Interviewer: How does a small helical binder grip a site where exposed strands carry tyrosines, methionine and valine, bordered by loops with polar and charged side chains? The target is a nonstructural protein from an unclassified Microvirus.

Its sequence is: MTKYLYAIHDKLAGIYSAPFALNPKTAQRTFDFMAKERNEQDCKDQRIVYLGMYDDETGTIVMTDTITEVYDLEKEWGRKHEN

The starting 90-residue minibinder is: NHRDLTFEEAQEVIDEIVEVLEEAFKEIEEELETLEDVFRALKRFKESERGKRELKAVAEKYNIPEFEAVPLSNHAANRLHKRLARRRAQ

Here is the predicted structure of the unmutated complex.
């Protein structure tokens, strides 16, 4: 099965969390849950980035050449608190 | 409703997305000099009505969630950039 590797990037500290693998069927719910758990300061400093894909049958990892943002916690915190 | 992709099938989806992006970016190909240029174009494509429609069509073809096409499109953008770089080196 193909899983997708993500990390939390703390933009203030300039560091990336340990990578975590998500099932594509539930990944969006996991991102939304992470946004709900975090306070304002963490959301301002943090984003979720995509790292690569993972074959859970062979342990093969294919990294993307460029780390890309897939979920901006600061933007979602601001959106949720406008109304 | 959605199926799990094998790793080989995920590679096939990426290759199909490469063709989608190449066609979509054909008219701006000369402006896509760096990997950052290609990813900037990809971001605009993902936000556009055309991009949403075309990525949804790929996801429907392979019976995967629409948001699974998003990470696969990042790999497709990498491959497209390498393709364009090779063309310029010739």
């Amino acid at each position: 099965m193909t899983k997708y590797l993500y990390a939390i990037h703390d933009k203030l500290a300039g560091i990336y969390s340990a990578p975590f693998a998500l099932n594509p069927k539930t990944a969006q719910r996991t991102f939304d849950f992470m946004a709900k758990e975090r306070n304002e300061q963490d959301c301002k400093d943090q984003r979720i980035v995509y790292l690569g894909m993972y074959d859970d049958e062979t342990g093969t990892i294919v990294m993307t050449d460029t780390i890309t943002e897939v979920y901006d916690l600061e933007k979602e915190w601001g959106r949720k608190h406008e109304n | 409703n959605h199926r799990d992709l094998t790793f080989e099938e995920a590679q096939e989806v990426i290759d199909e997305i490469v063709e989608v992006l190449e066609e979509a970016f054909k008219e701006i190909e000369e402006e896509l000099e760096t990997l950052e240029d290609v990813f900037r174009a990809l971001k605009r494509f993902k936000e556009s009505e055309r991009g949403k429609r075309e990525l949804k069509a790929v996801a429907e073809k392979y019976n995967i969630p629409e948001f699974e096409a998003v990470p696969l499109s990042n790999h497709a953008a990498n491959r497209l950039h390498k393709r364009l770089a090779r063309r310029r080196a010739q």

Designer: It has to cover the greasy surface while accommodating the polar rim. Initially, the binder's opening loop hydrogen-bonds to target T2, its first helix lies against target M53, and its fourth helix crosses target Y4 and Y50. Every structure here, and every verdict on binding, comes from computation rather than measurement.

Interviewer: What does L35→N do in the binder's second helix?

Designer: Computed binding goes up sharply. The leucine rests against target D65, whereas asparagine hydrogen-bonds to target T66, and binder H75 gains contact with target M63. An amide probably suits this polar loop better than a hydrocarbon does. This becomes the parent sequence, the best so far and the basis for further comparison.

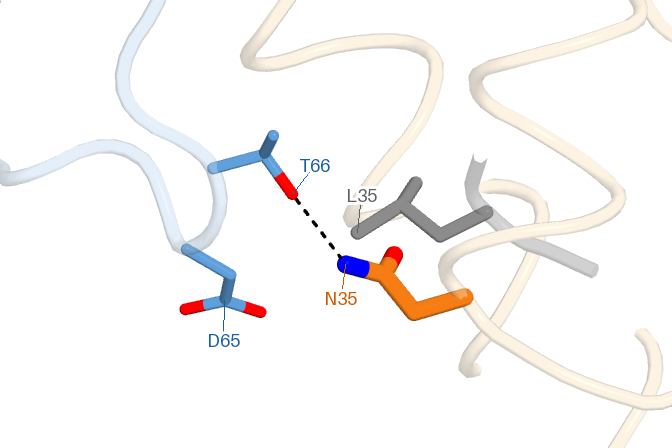
Binder L35→N beside target D65 and T66, with the old side chain gray, the new one orange and target residues blue. The close-ups each come from a single predicted structure, whose polar contacts are dashed; the text follows the consensus of the predictions, so the two can differ.

Interviewer: How about A10→L/H75→F/K82→W?

Designer: That variant ranks far lower, with no reliable bound arrangement. In the parent, binder A10 touches target T2, binder H75 hydrogen-bonds to target Y50, and binder K82 forms a salt bridge with target D65. Phenylalanine cannot make that hydrogen bond and tryptophan has no charge, but the blame cannot be divided.

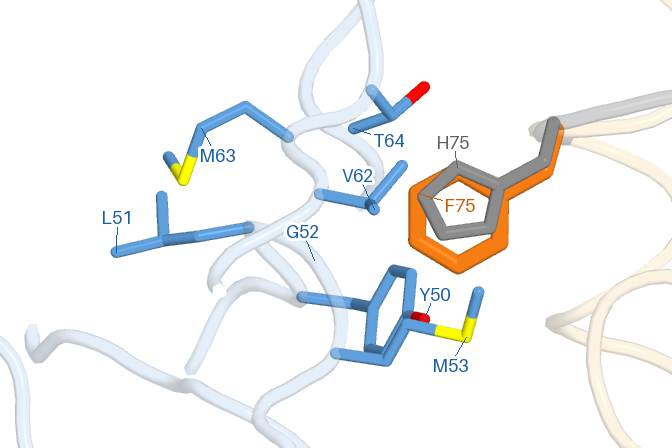
Binder H75→F near target Y50, V62 and T64, with the variant laid onto the earlier design's pose.

Interviewer: And A10→N/F39→Q/H75→I?

Designer: Computed binding falls steeply, and the complex is too uncertain to read. Binder position 10 grows, the ring of binder F39 against target T66 gives way to an amide, and binder position 75 loses its polar group. Any of these could matter.

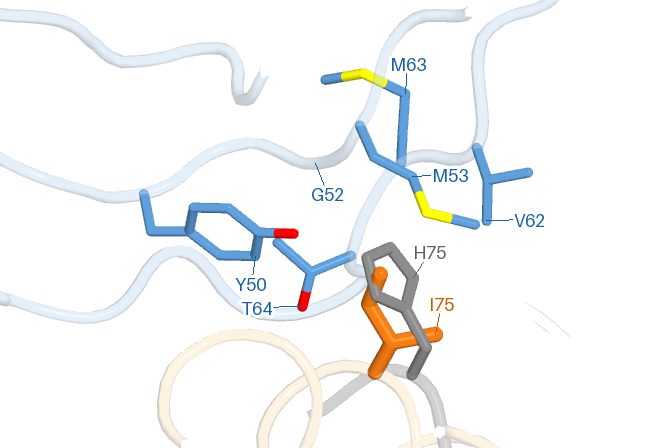
Binder H75→I near target Y50, V62 and T64.

Interviewer: What happens with E68→F/N74→S, both in the fourth helix?

Designer: It ranks lower. Binder S74 keeps the asparagine's hydrogen bond to target T68. Binder F68 keeps a backbone hydrogen bond to target Y4, but merely leans on target K25 where glutamate forms a salt bridge. The lost charge pair is a plausible cost, though neither replacement is tested alone.

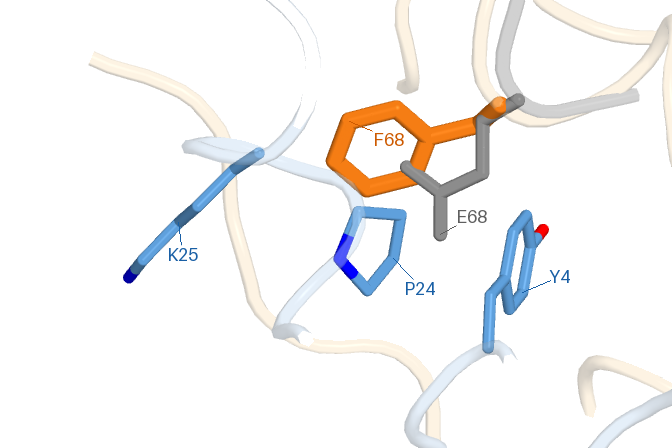
Binder E68→F near target Y4, P24 and K25.

Interviewer: Where does L5→W/E68→D land?

Designer: Far below the parent in the ranking, with no trustworthy placement. Binder L5, in the opening loop, normally pairs its backbone with target T2, and a bulky indole might disturb that. Aspartate keeps the charge of binder E68 but has less reach toward target K25, so both are suspects.

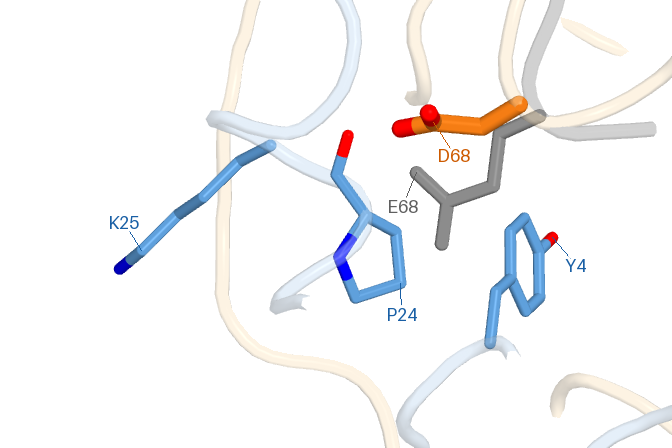
Binder E68→D near target Y4, P24 and K25.

Interviewer: What about N74→L/N78→D, a helical turn apart?

Designer: Computed binding goes up. Binder L74 trades a hydrogen bond to target T68 for nonpolar contact with target Y50 and T68. Binder D78 loses the hydrogen bond to target T64 but keeps one to the backbone of target D65, despite their like charges. Covering the tyrosine may outweigh that repulsion, although the replacements' effects are not separated. Both join L35→N in the parent sequence.

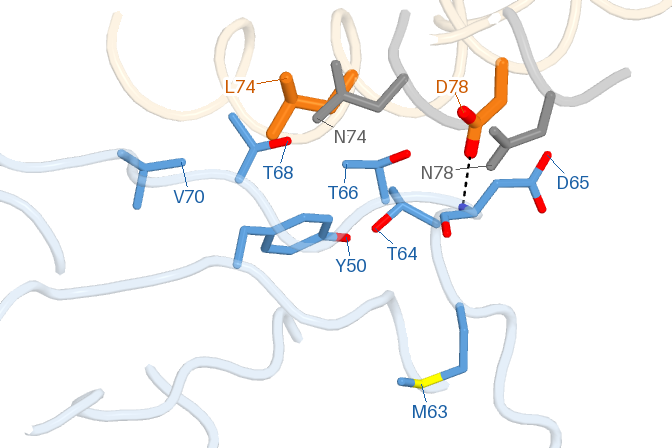
Binder N74→L/N78→D near target Y50, T64, D65 and T68.

Interviewer: What does H75→T do on its own?

Designer: The ranking is essentially unchanged. Threonine keeps the hydrogen bond to target Y50 while giving up the histidine's contacts with target M53, V62 and T64, and binder F39 settles against target T66 and T68. The polar link may matter more than the ring. The parent keeps histidine.

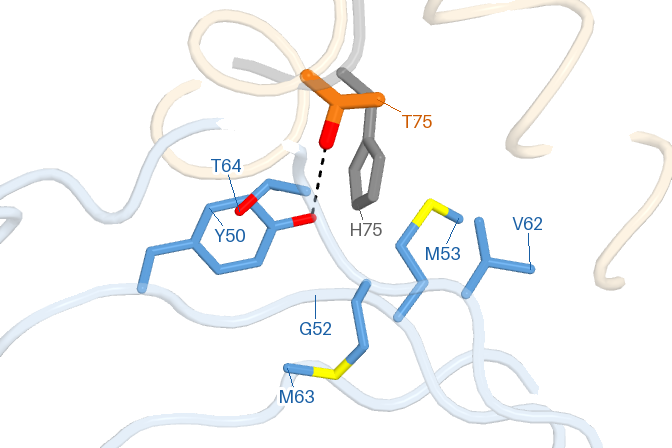
Binder H75→T near target Y50, M53, V62 and T64.

Interviewer: How does D4→E/F7→Y/D78→L fare?

Designer: Computed binding goes down a long way. Binder E4 only grazes target M1 and lacks the aspartate's salt bridge to target K25. Binder Y7, in the first helix, loses contact with target Y54, and binder L78 drops the hydrogen bond to target D65's backbone. Losses at separate sites may add up.

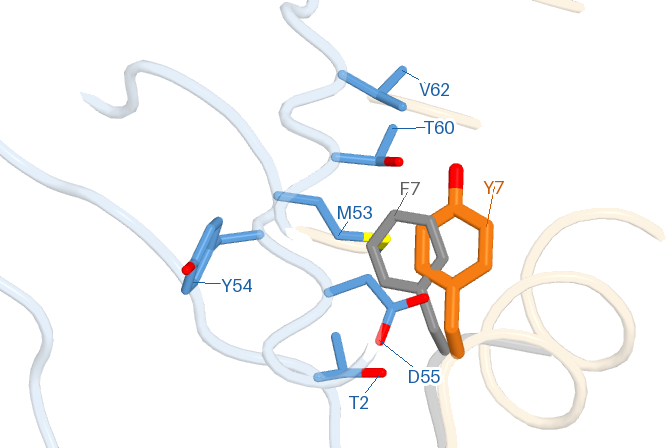
Binder F7→Y near target M53, Y54, D55 and V62.

Interviewer: And A10→L alone, in the first helix?

Designer: It ranks much lower. Leucine keeps alanine's contact with target T2 and reaches target M53 too, but binder H2 and D4 lose their links to target K25. I infer that extra bulk here displaces the opening loop, costing more than the added contact returns.

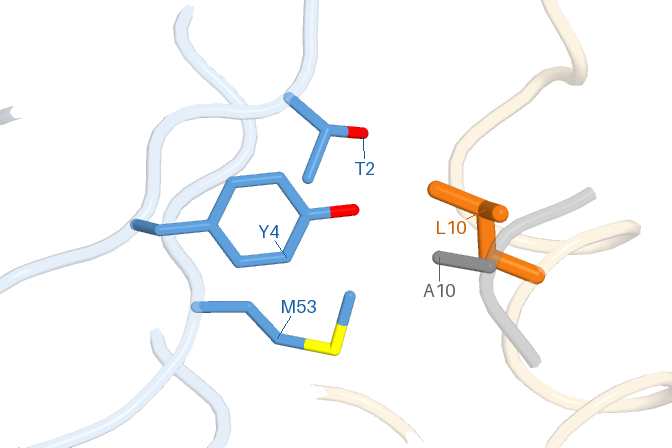
Binder A10→L near target T2, Y4 and M53.

Interviewer: What comes of D4→Q/L5→F in the opening loop?

Designer: A large drop in computed binding. Binder Q4 has no salt bridge to target K25 and just brushes target E57. Binder positions 5, 6 and 7 all lose their backbone hydrogen bonds with target T2. The loop appears to come unfastened, through the lost charge, the added ring or both.

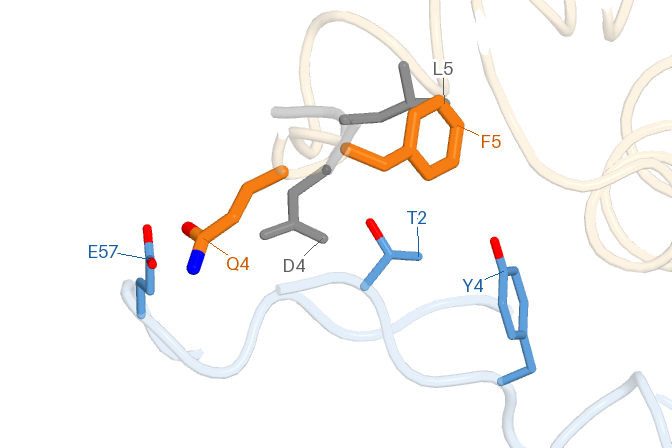
Binder D4→Q/L5→F near target T2, Y4 and E57, with the old binder laid onto the new pose.

Interviewer: What about P65→I/L72→F?

Designer: This one ranks far lower. Binder P65, in the loop before the fourth helix, touches target K25, while isoleucine finds no lasting partner here. Binder F72 extends from target Y4 to M53, and binder L5 loses its backbone pairing with target T2. The larger ring may wedge the surfaces apart, but it is not isolated.

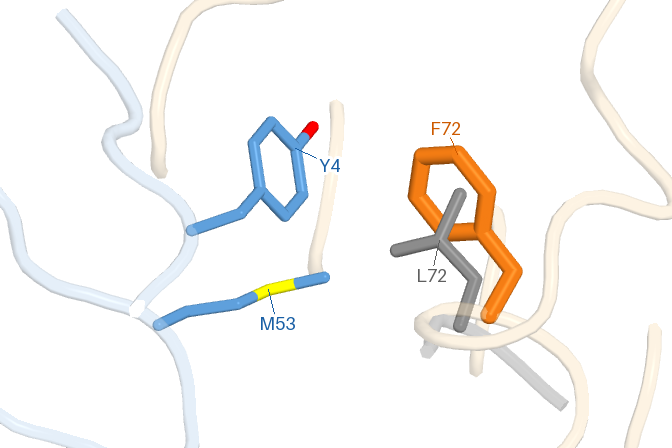
Binder L72→F near target Y4 and M53.

Interviewer: And a pair of tyrosines, F7→Y/D78→Y?

Designer: Computed binding plunges, and no dependable complex emerges. The variant adds a hydroxyl where binder F7 meets target M53 and V62, and puts a large ring where binder D78 hydrogen-bonds to target D65's backbone. Either might fit poorly.

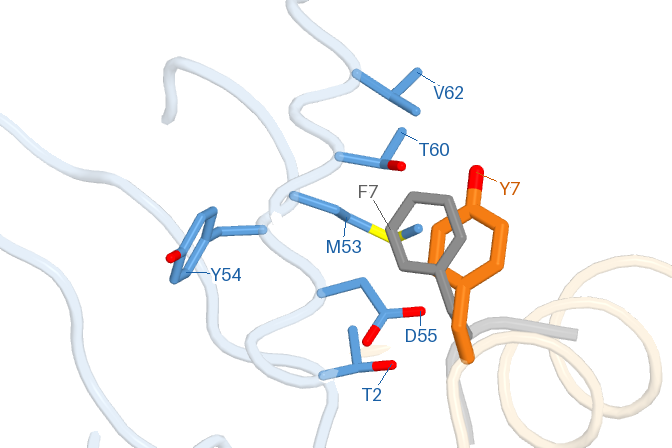
Binder F7→Y near target M53, Y54, D55 and V62.

Interviewer: What does K82→R do, near the end of the fourth helix?

Designer: Computed binding holds about level. Arginine forms the same salt bridge with target D65, suggesting that either long, positive side chain will serve. Lysine stays in the parent.

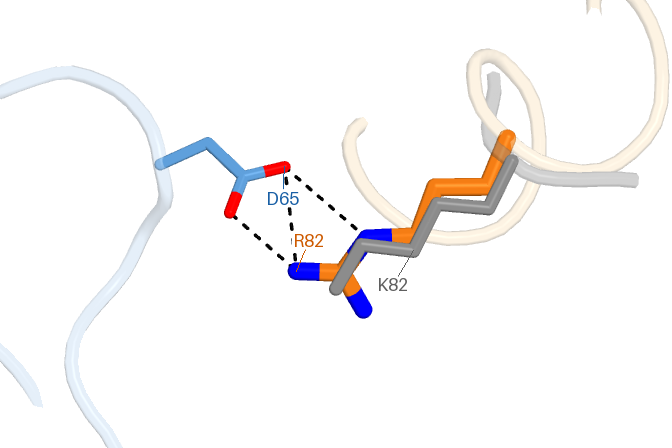
Binder K82→R beside target D65.

Interviewer: How about A10→F/F39→L?

Designer: The variant falls far down the ranking. Binder position 39 only skims target T68 with either side chain. Binder F10 spreads from target T2 to Y4 and M53, while binder L5 loses its backbone pairing with target T2. This resembles the disruption from A10→L, so crowding at position 10 is the likelier cause.

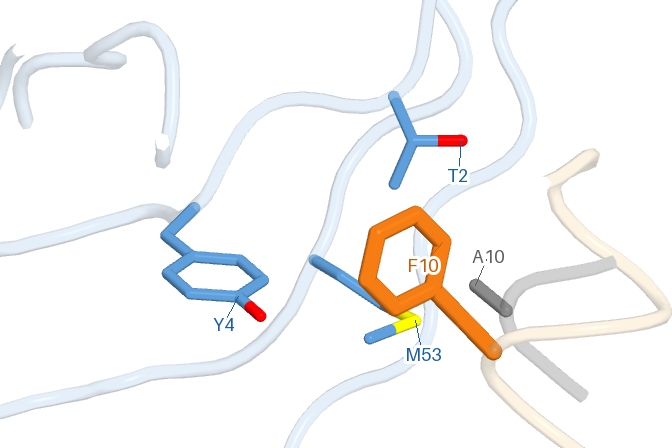
Binder A10→F near target T2, Y4 and M53.

Interviewer: What is the result for E47→R/F67→L?

Designer: Computed binding goes down. Binder position 47, in the second helix, makes no persistent target contact either way. Binder F67 lies against A27, Q28 and F31 on the target's helix, whereas leucine touches target K25 instead. Losing that aromatic contact could explain it, though the charge reversal may act indirectly.

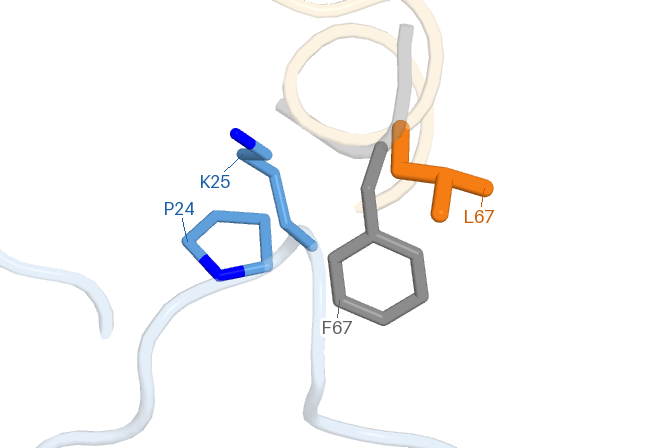
Binder F67→L near target P24 and K25, with the old binder laid onto the new pose.

Interviewer: And Q11→V/K82→N?

Designer: It ranks much lower, and its position on the target is unresolved. Binder Q11 hardly reaches target M53, but valine is less comfortable in a helix. Asparagine at binder position 82 cannot form the salt bridge with target D65. Either could contribute.

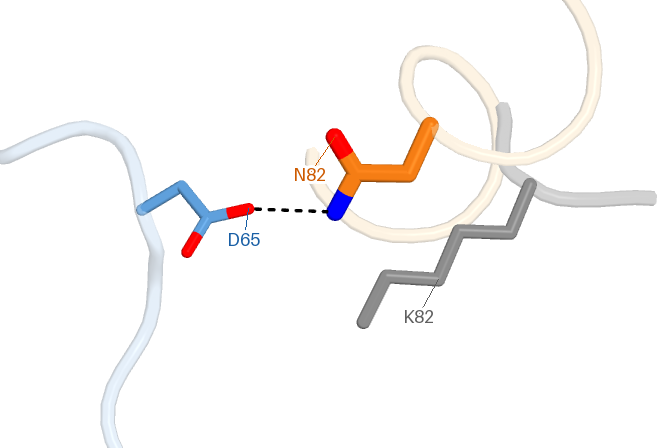
Binder K82→N beside target D65.

Interviewer: What does L5→Y do by itself?

Designer: Computed binding drops heavily. Tyrosine gains a hydrogen bond to target Y4, but binder positions 5 and 6 lose their backbone bonds to target T2, and binder D4 loses its salt bridge to target K25. A ring here seems to pull the loop out of register, consistent with the tryptophan and phenylalanine variants.

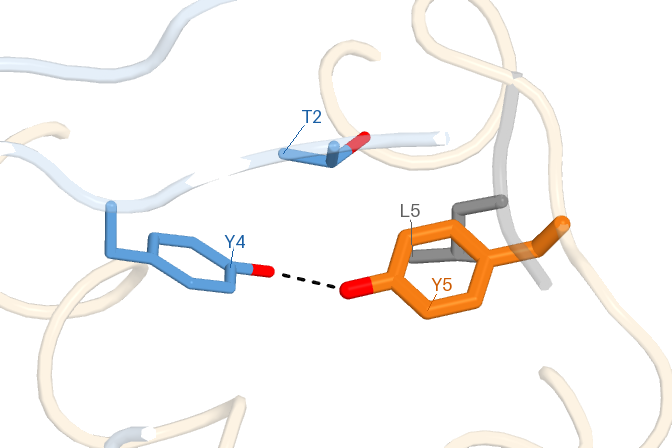
Binder L5→Y near target T2 and Y4, with the old binder laid onto the new pose.

Interviewer: What about F7→Y/F67→Y?

Designer: The pair ranks far below the parent. Binder Y7 loses contact with target Y54 and V62, along with the backbone bond to target T2. Binder Y67 shifts from the target's helix to target P24 and K25. Both sites may tolerate a hydroxyl poorly, though F7→Y never appears alone.

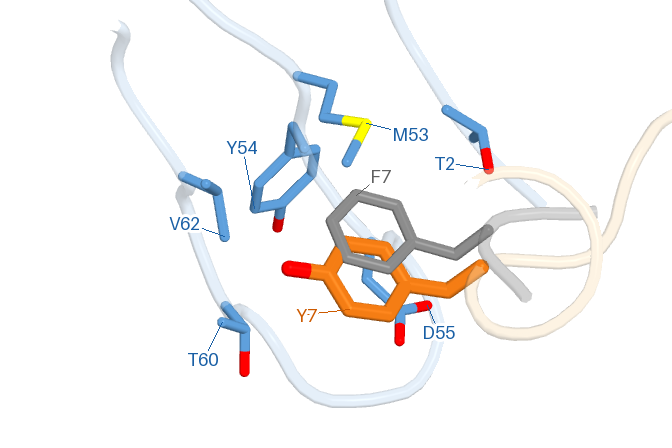
Binder F7→Y near target T2, M53, Y54 and V62.

Interviewer: How does F7→M/P65→I/H81→T do?

Designer: Computed binding goes up. Binder M7 preserves phenylalanine's contacts with target M53, Y54, D55 and V62, and its backbone bond to target T2, perhaps fitting more flexibly. Binder I65 now touches target P24 as well as K25, so that replacement is not inherently harmful. Binder position 81 stays clear of the target, while binder D78 gains a hydrogen bond to target T66. No single replacement can take the credit, and all are kept.

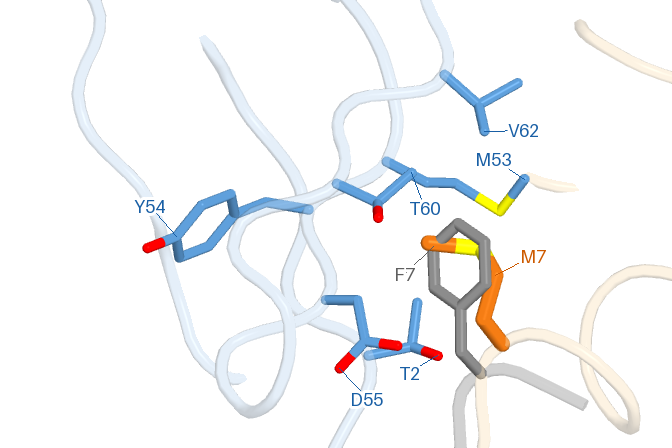
Binder F7→M near target M53, Y54, D55 and V62.

Interviewer: Which design comes out best overall?

Designer: The one carrying F7→M/L35→N/P65→I/N74→L/H75 unchanged alongside N78→D/H81→T. It ranks far higher than the start, and its interface is predicted with confidence.

Its sequence is: NHRDLTMEEAQEVIDEIVEVLEEAFKEIEEELETNEDVFRALKRFKESERGKRELKAVAEKYNIIEFEAVPLSLHAADRLTKRLARRRAQ

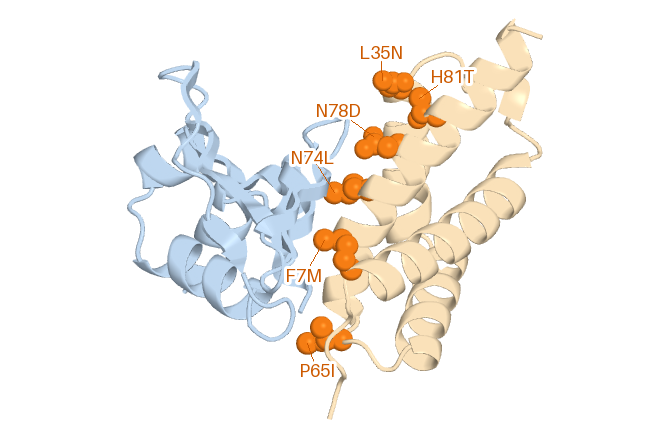
The final complex, with the target pale blue, the binder pale orange and side chains that differ from the start as orange spheres.

Interviewer: So what does this target want from a binder?

Designer: The predictions favor backbone hydrogen bonds from binder positions 5 to 7 to target T2, with binder D4 paired to target K25. They favor leucine at binder position 5, a small alanine at 10, and methionine or phenylalanine at 7 against target M53 and V62. In the fourth helix, the preferred binder has F67 against the target's helix, E68, P71 and L72 at target Y4, and L74 beside a hydrogen-bonding residue at 75 on target Y50.

Around target D65 and T66, the predictions favor polar binder residues: a hydrogen-bonding side chain at 78, lysine or arginine at 82, and asparagine over leucine at 35, although the hydrogen bond from N35 is not evident in the final model.

The clearest things to avoid are extra bulk at binder position 10 and a ring at 5, with tyrosine at 7 also suspect. Added contacts repeatedly accompany lower computed binding when the opening loop loses its hold.